User: The target is an anti-sigma factor from Peptoniphilaceae, and the binder is a nanobody.

Target sequence: MEKISLKIPANAKYFSSVRLFLSGILTGMNFDIEKIEDLKMALSECLNVALKLECEEIIEIEFAISGNQIKIKIGNICEKETDFSEEISLPLKIVECLVDKCEMEDENLIITAEV

Starting binder: EVQLVESGGGVVQPGRSLRLSCAASGFLLSDYINHWVRQAPGKGLEWIGNILPSGRLNYNPSLKSLVTISRDDSTNTLYLQMNSLRAEDTAIYYCARGSEVEEGGRTVLEYSWGKGTLVTVSS

Modelled complex:
Amino acid sequence: MEKISLKIPANAKYFSSVRLFLSGILTGMNFDIEKIEDLKMALSECLNVALKLECEEIIEIEFAISGNQIKIKIGNICEKETDFSEEISLPLKIVECLVDKCEMEDENLIITAEV
Amino acid sequence: EVQLVESGGGVVQPGRSLRLSCAASGFLLSDYINHWVRQAPGKGLEWIGNILPSGRLNYNPSLKSLVTISRDDSTNTLYLQMNSLRAEDTAIYYCARGSEVEEGGRTVLEYSWGKGTLVTVSS
Repeated sequence: MEKISLKIPANAKYFSSVRLFLSGILTGMNFDIEKIEDLKMALSECLNVALKLECEEIIEIEFAISGNQIKIKIGNICEKETDFSEEISLPLKIVECLVDKCEMEDENLIITAEV
Repeated sequence: EVQLVESGGGVVQPGRSLRLSCAASGFLLSDYINHWVRQAPGKGLEWIGNILPSGRLNYNPSLKSLVTISRDDSTNTLYLQMNSLRAEDTAIYYCARGSEVEEGGRTVLEYSWGKGTLVTVSS
């Protein structure tokens, strides 16, 4: 299992760079183009959630690559569950539709896609 | 000023079809990702699908066989075609634009929403 980590400021202007990085990783895997675009959109929505819920002005992204599977862990999500607004619920609903698995664990949003 | 105005809602019988419209002003639909979303009475939001600037469509898998999203760039109007309507399709239907905005010296992602149009499916 290979792991790659990025840190970005909590600012949407860096999201396109993270998407480009993901595209580079996925080129070495057997995902079709449609699945790649779905993952990039799901990543963007996860980053949106992290931006809305961040508490340290930094977003950390970890890509875990294992054969036919990629896991993307986005944190740190501050667990201010008192504010589950439409700005949080809509991105999560979109992610759930675009990836094989979406879960929240230990202040991280984790999405999984399999070839 | 960014505005999204949904129309075409109303009372419709089960099994019928309905087309909703979203008229956009203050921006071009072809420059942004635009979504259709619905909220049934007493329920949370349900994402229906979106259209990217390129014209690529994504759909909620549970609704994909029942809906079609399209965009007319000449009239700057977004459409949602719904077929074989069921009672559970009763909801307020919204269109929403995703965009980058400046907030406190940084860029964030926000949604701009219309006011919604009510669809009631009942006999």

Where does the nanobody sit?

Reply: On a mostly helical surface. The target offers an acidic stretch (E37, D38, E45) around M41, a hydrophobic patch (L90, P91, I94, C97), and a mixed region including A12, F15, N48, K52 and E54. Numbering is sequential along each chain, without an antibody scheme. All structures and binding effects here are computed predictions, not measurements.

User: The starting binder is the first baseline, and its CDR2 residue N58 rests against target M41. Is the N58H mutant predicted to bind more tightly?

Reply: Yes, tighter binding is predicted, and it becomes the baseline. H58 keeps the M41 contact and also meets target D38, forming a hydrogen bond. The ring probably covers more of this helix while still offering a polar group.

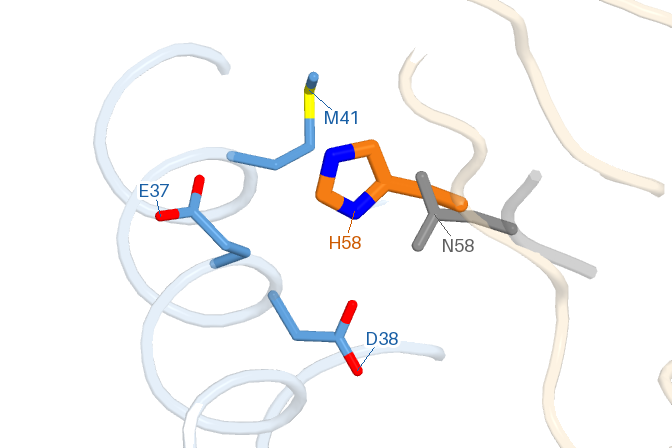
N58H beside target E37, D38 and M41, with the old side chain gray, the new one orange and target residues blue. Here and below, any dashes link polar atoms that lie close in one sampled model; the text counts only contacts that most of the models share.

User: Verdict on H58Y, replacing that histidine against target D38 and M41?

Reply: Neutral in the prediction, so H58 stays. Tyrosine touches both residues and hydrogen-bonds to target E37 instead of D38. Either polar ring seems to suit the spot.

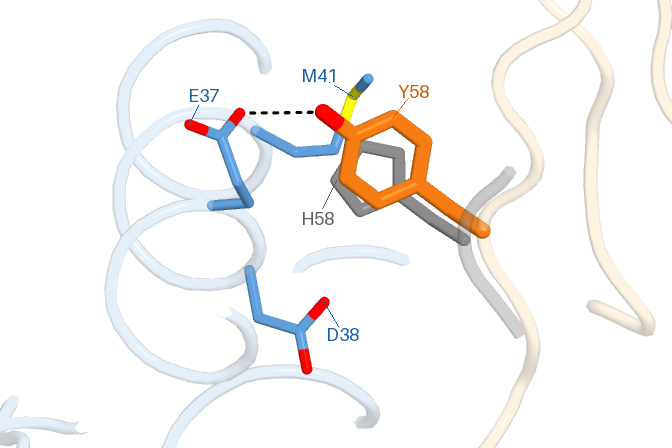
H58Y with target E37, D38 and M41.

User: Binder L52, also in CDR2, leans on target M41. Is L52M an upgrade?

Reply: No, more of a predicted sidegrade, and it is not kept. Methionine also meets M41, apparently trading one hydrophobic contact for an equivalent one.

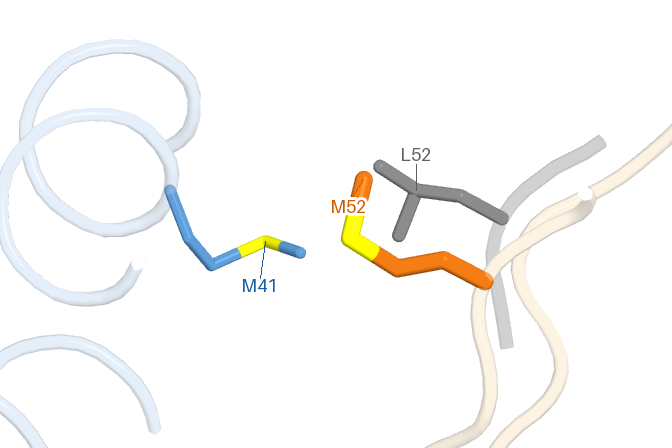
L52M next to target M41.

User: E100 in the binder's CDR3 has no steady target contact. Does E100I sacrifice predicted binding strength?

Reply: No, predicted strength improves, and E100I joins the baseline. Isoleucine settles against target F15 and N48. A nonpolar side chain likely suits the phenylalanine ring better than a carboxylate, which is costly to pull out of water.

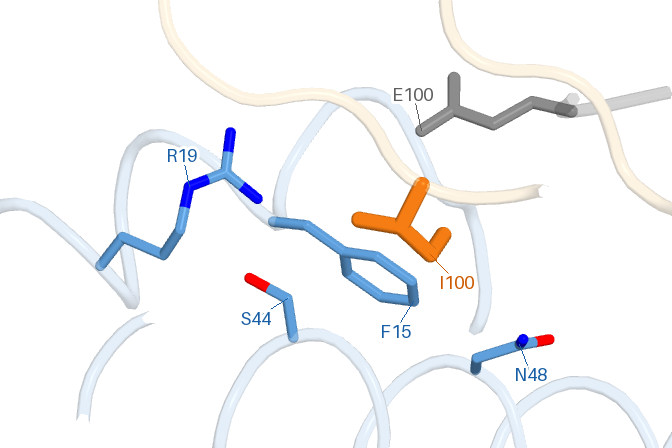
E100I with target F15, R19, S44 and N48, the old binder laid onto the new pose.

User: Nearby, binder E102 forms a salt bridge with target R19. Would binding be better or worse after E102L?

Reply: Worse, the prediction says, so E102 stays. Leucine only grazes R19, and binder I100 loses target F15. This glutamate has a charged partner, and a nonpolar replacement probably cannot make up for breaking the pair.

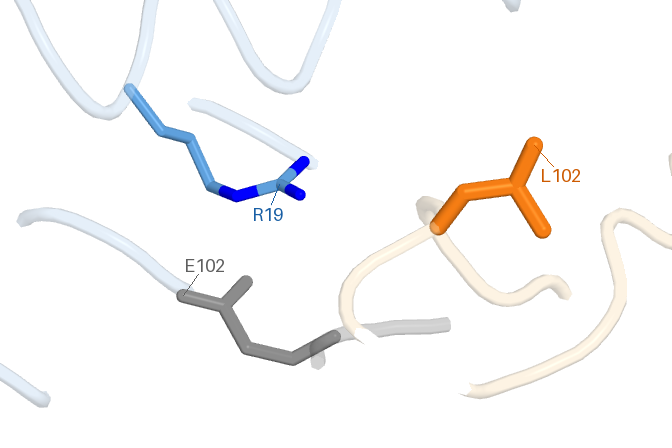
E102L near target R19, the old binder laid onto the new pose.

User: Binder Y111 in CDR3 hydrogen-bonds to target E45, has a backbone hydrogen bond with E87, and lies against E87, L90 and P91. Does the Y111W mutant bind more tightly than the baseline?

Reply: No, predicted binding is weaker, and Y111 stays. Tryptophan reaches target L90 and I94 but makes neither hydrogen bond. Binder W47, L52 and I100 also lose contacts, suggesting that the bulkier ring disturbs the wider fit.

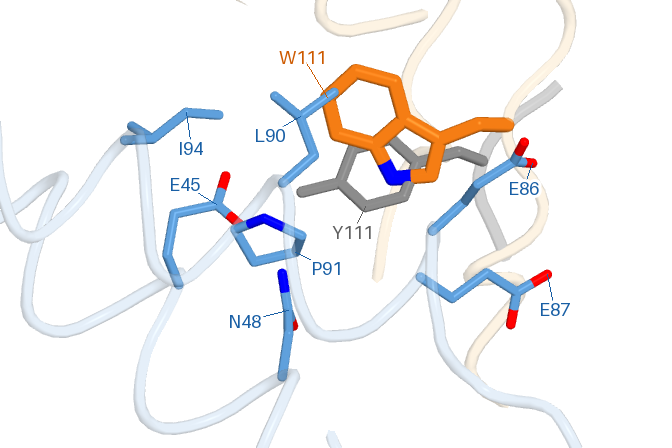
Y111W among target E45, E87, L90, P91 and I94.

User: Verdict on I33Y with Y111E? Binder I33 in CDR1 touches target M41, while Y111 spans target E45 and the hydrophobic patch.

Reply: Strongly detrimental as modelled, and neither is kept. Binder Y33 still meets M41, but E111 retains only target L90, which binder V37 and W47 no longer touch. A carboxylate near target E45 and E87 may be repelled, though the two edits' effects cannot be separated.

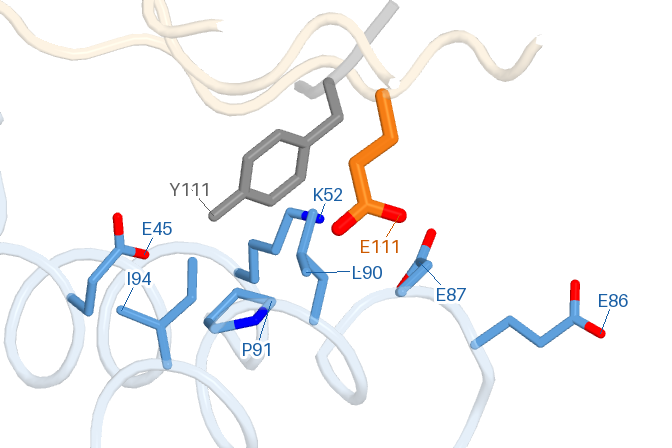
Y111E among target E45, E87, L90 and P91.

User: Is Y111L, replacing the same tyrosine between target E45 and L90, an upgrade?

Reply: No, a large predicted downgrade, so the baseline holds. Leucine touches target E86 and L90 without the hydrogen bonds, and binder I100 loses target F15 and N48. Hydrophobicity alone seems insufficient where tyrosine supplies both a ring for the patch and a hydroxyl for E45.

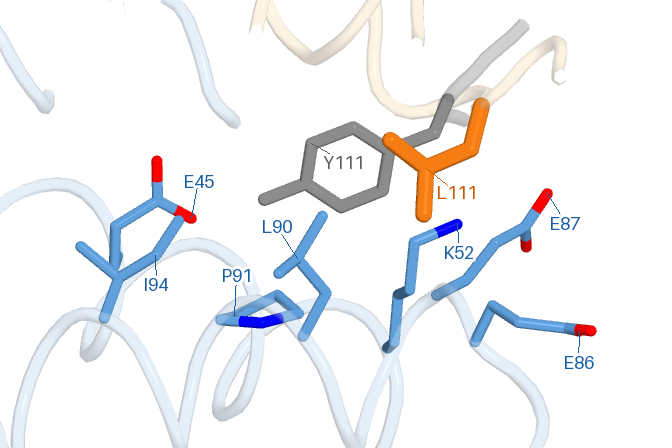
Y111L among target E45, E86, E87, L90 and P91.

User: Binder L109 in CDR3 touches target L51 and has a backbone hydrogen bond with K52. Does L109Q sacrifice binding strength?

Reply: No, computed strength is preserved, though the baseline keeps leucine. Glutamine gives up the L51 contact but retains the backbone bond, which may matter more.

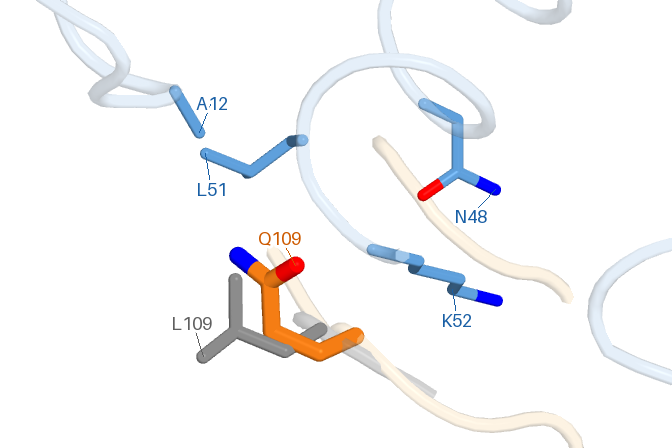
L109Q near target A12, N48, L51 and K52.

User: Would binding be better or worse after L109D, at that same contact with target L51 and K52?

Reply: Much worse by prediction, so it is dropped. Aspartate merely brushes K52, the backbone bond disappears, and binder I100 loses target F15 and N48. Since glutamine is tolerated, the likely trouble is the charge or shorter reach, rather than polarity itself.

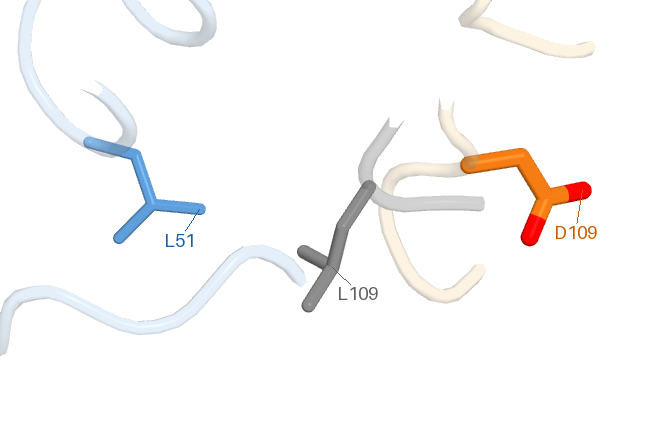
L109D near target L51.

User: Binder V101 in CDR3 has a backbone hydrogen bond with target R19. Does the V101Q mutant bind more tightly?

Reply: No, modelled binding is essentially unchanged, and V101 stays. The bond persists, presumably because it depends little on the side chain.

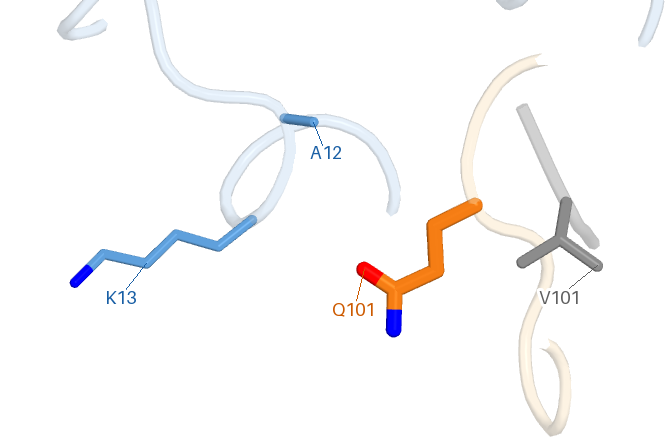
V101Q with target A12 and K13.

User: Verdict on R56Y with G98L? Binder R56 in CDR2 lies against target E37 in a salt bridge, and G98 in CDR3 has no steady contact.

Reply: Beneficial in the prediction, and both enter the baseline. Y56 rests on E37 without the salt bridge, while the new leucine skims target E45 and N48. The pose shifts: binder H58 trades its hydrogen bond with target D38 for one to the E37 backbone, and binder R106 gains contacts with target A10 and N11. This reseating may explain the gain, but neither edit can be credited alone.

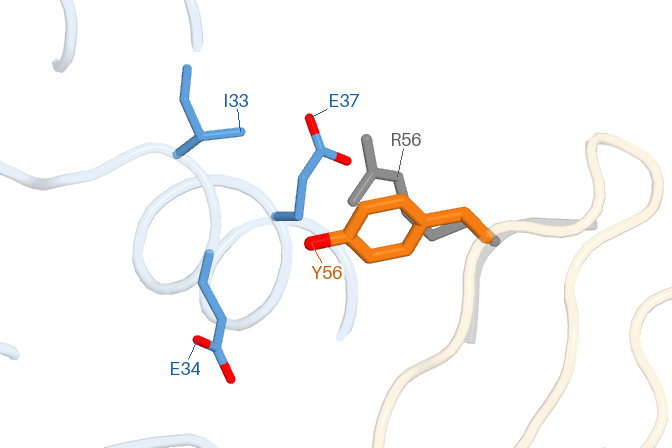
R56Y beside target I33, E34 and E37.

User: In this pose, binder L109 touches target A12, F15 and N48 and keeps its backbone bond with K52. Is L109Q an upgrade now?

Reply: No, a predicted sidegrade, and it is not adopted. Glutamine holds F15 and the K52 bond, so the A12 and N48 contacts appear dispensable here.

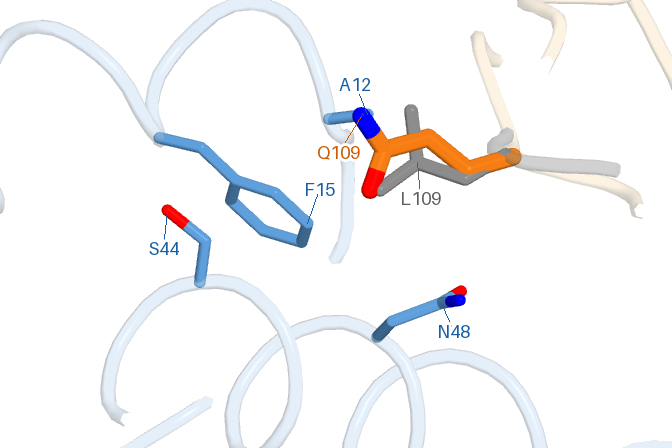
L109Q with target A12, F15, S44 and N48.

User: Binder N34 in CDR1 makes no lasting target contact. Does N34M sacrifice binding strength?

Reply: No, strength is expected to hold. Methionine finds no steady partner either, which probably explains why. The baseline is unchanged.

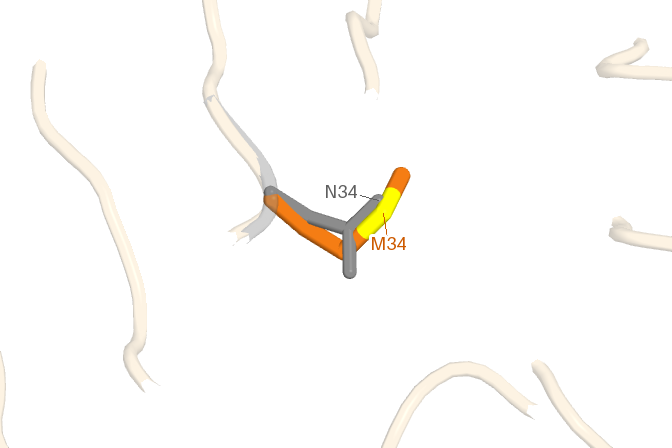
N34M, with no target residue close enough to draw.

User: Would binding be better or worse after L52M with R106H? Binder L52 touches target M41. R106 in CDR3 forms a salt bridge with target E54, hydrogen-bonds to the A10 backbone, and lies along N11 and L51.

Reply: Worse as computed, so neither is kept. M52 still meets target M41, but H106 only grazes target A10 and E57, and binder T107 loses its backbone bonds with target N11 and A12. L52M alone is neutral on an earlier baseline, making R106H the likelier cause.

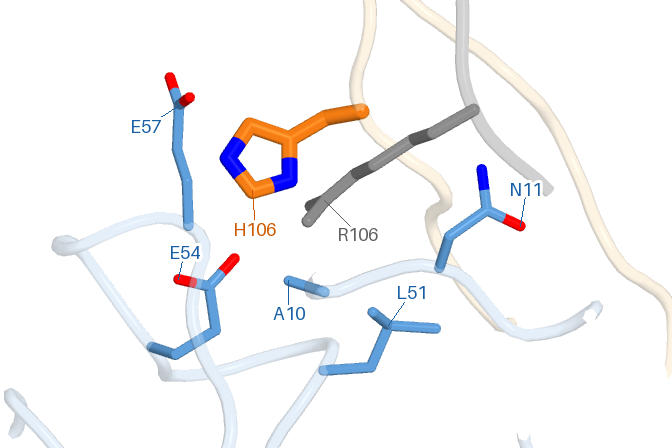
R106H among target A10, N11, L51, E54 and E57.

User: Binder H58 now bonds to the target's E37 backbone and covers D38 and M41. Does the H58N mutant bind more tightly?

Reply: No, predicted binding is far weaker, and H58 stays. Asparagine scarcely reaches D38 and M41 and lacks the hydrogen bond. That supports the value of a polar ring in this pose too.

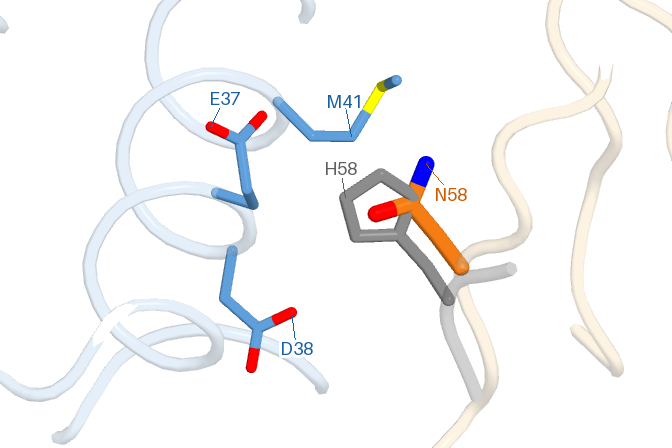
H58N beside target E37, D38 and M41.

User: Verdict on S54D with L109Q? Binder S54 in CDR2 has no steady contact, and L109 meets target A12, F15, N48 and K52.

Reply: Neutral as modelled, so the baseline stands. Binder D54 finds no partner, and Q109 again keeps target F15 and the K52 backbone bond, which seems to be enough.

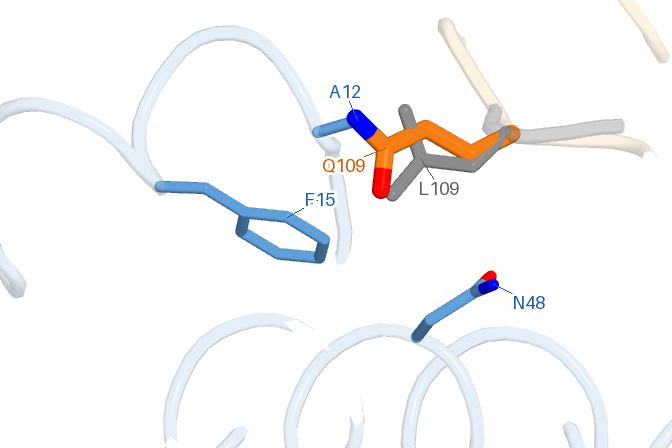
L109Q beside target A12, F15 and N48.

User: Is R106Q an upgrade? It replaces the arginine touching target A10, N11, L51 and E54.

Reply: No, a predicted downgrade, and R106 stays. Glutamine makes only glancing contact with A10 and N11. Like histidine, it probably lacks the length and positive charge to link the target's A10 backbone with E54.

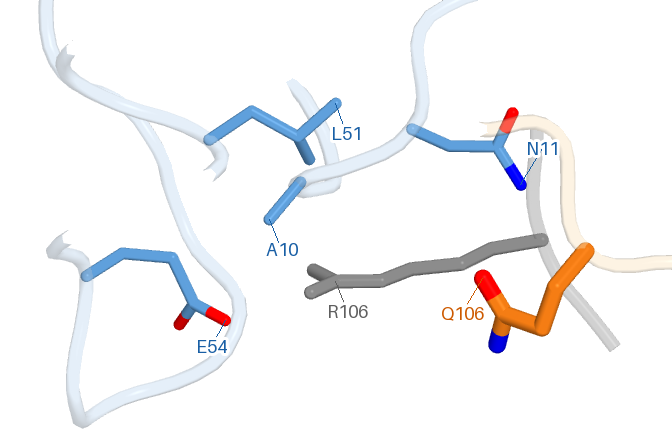
R106Q among target A10, N11, L51 and E54.

User: Does S99A with L109Q sacrifice binding strength? Binder S99 in CDR3 has no steady contact, while L109 still meets target A12, F15, N48 and K52.

Reply: No, predicted strength is preserved, but neither is carried forward. A99 gains no steady contact, and Q109 keeps target F15, N48 and the K52 backbone bond. Binder L52 and R106 lose touch with target M41 and N11 respectively, apparently at little cost.

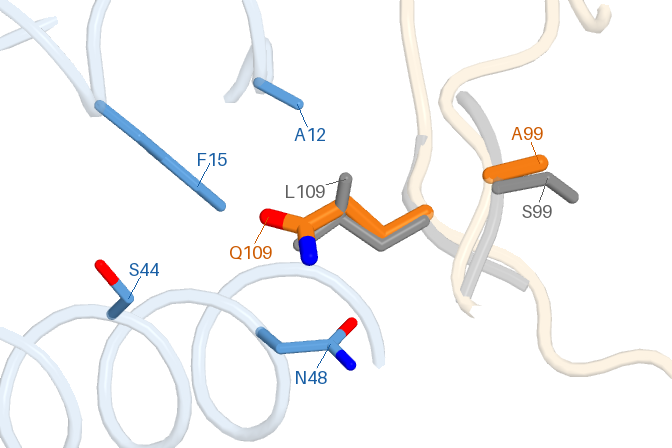
L109Q and S99A with target A12, F15, S44 and N48.

User: Which design comes out best overall?

Reply: The one carrying R56Y, N58H, G98L and E100I. It is predicted to bind far better than the start, with a confidently modelled interface.

Final binder: EVQLVESGGGVVQPGRSLRLSCAASGFLLSDYINHWVRQAPGKGLEWIGNILPSGYLHYNPSLKSLVTISRDDSTNTLYLQMNSLRAEDTAIYYCARLSIVEEGGRTVLEYSWGKGTLVTVSS

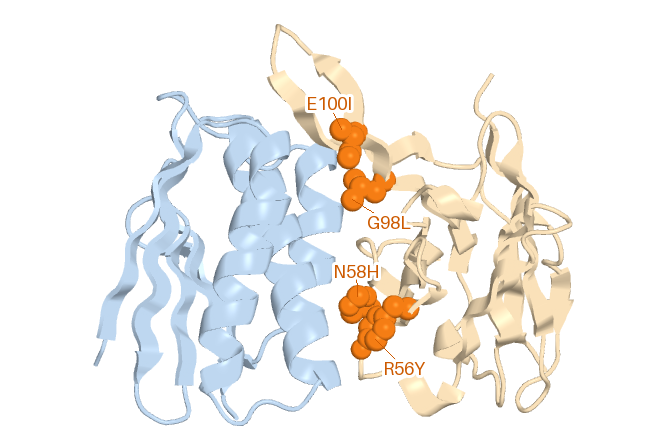
The final complex, with the target pale blue, the binder pale orange and side chains that differ from the start as orange spheres.

User: What does this target want from a binder?

Reply: The predictions favor a polar ring, histidine or tyrosine, at binder position 58 against target D38 and M41. In CDR3 they favor isoleucine over glutamate at 100, glutamate at 102, arginine at 106 for target A10 and E54, and tyrosine at 111 to join target E45 with L90 and P91. Binder Y56 and L98 are favored as a pair. The unedited framework residues V37, W47 and W113 cover the target's hydrophobic patch, while binder T107 and L109 supply backbone hydrogen bonds, with glutamine also accepted at 109.

The predictions argue against asparagine at binder position 58, leucine at 102, aspartate at 109, shortening R106 or replacing Y111. Added hydrophobicity appears useful where it gains a contact, and costly where it removes a polar link such as those of binder E102 and Y111.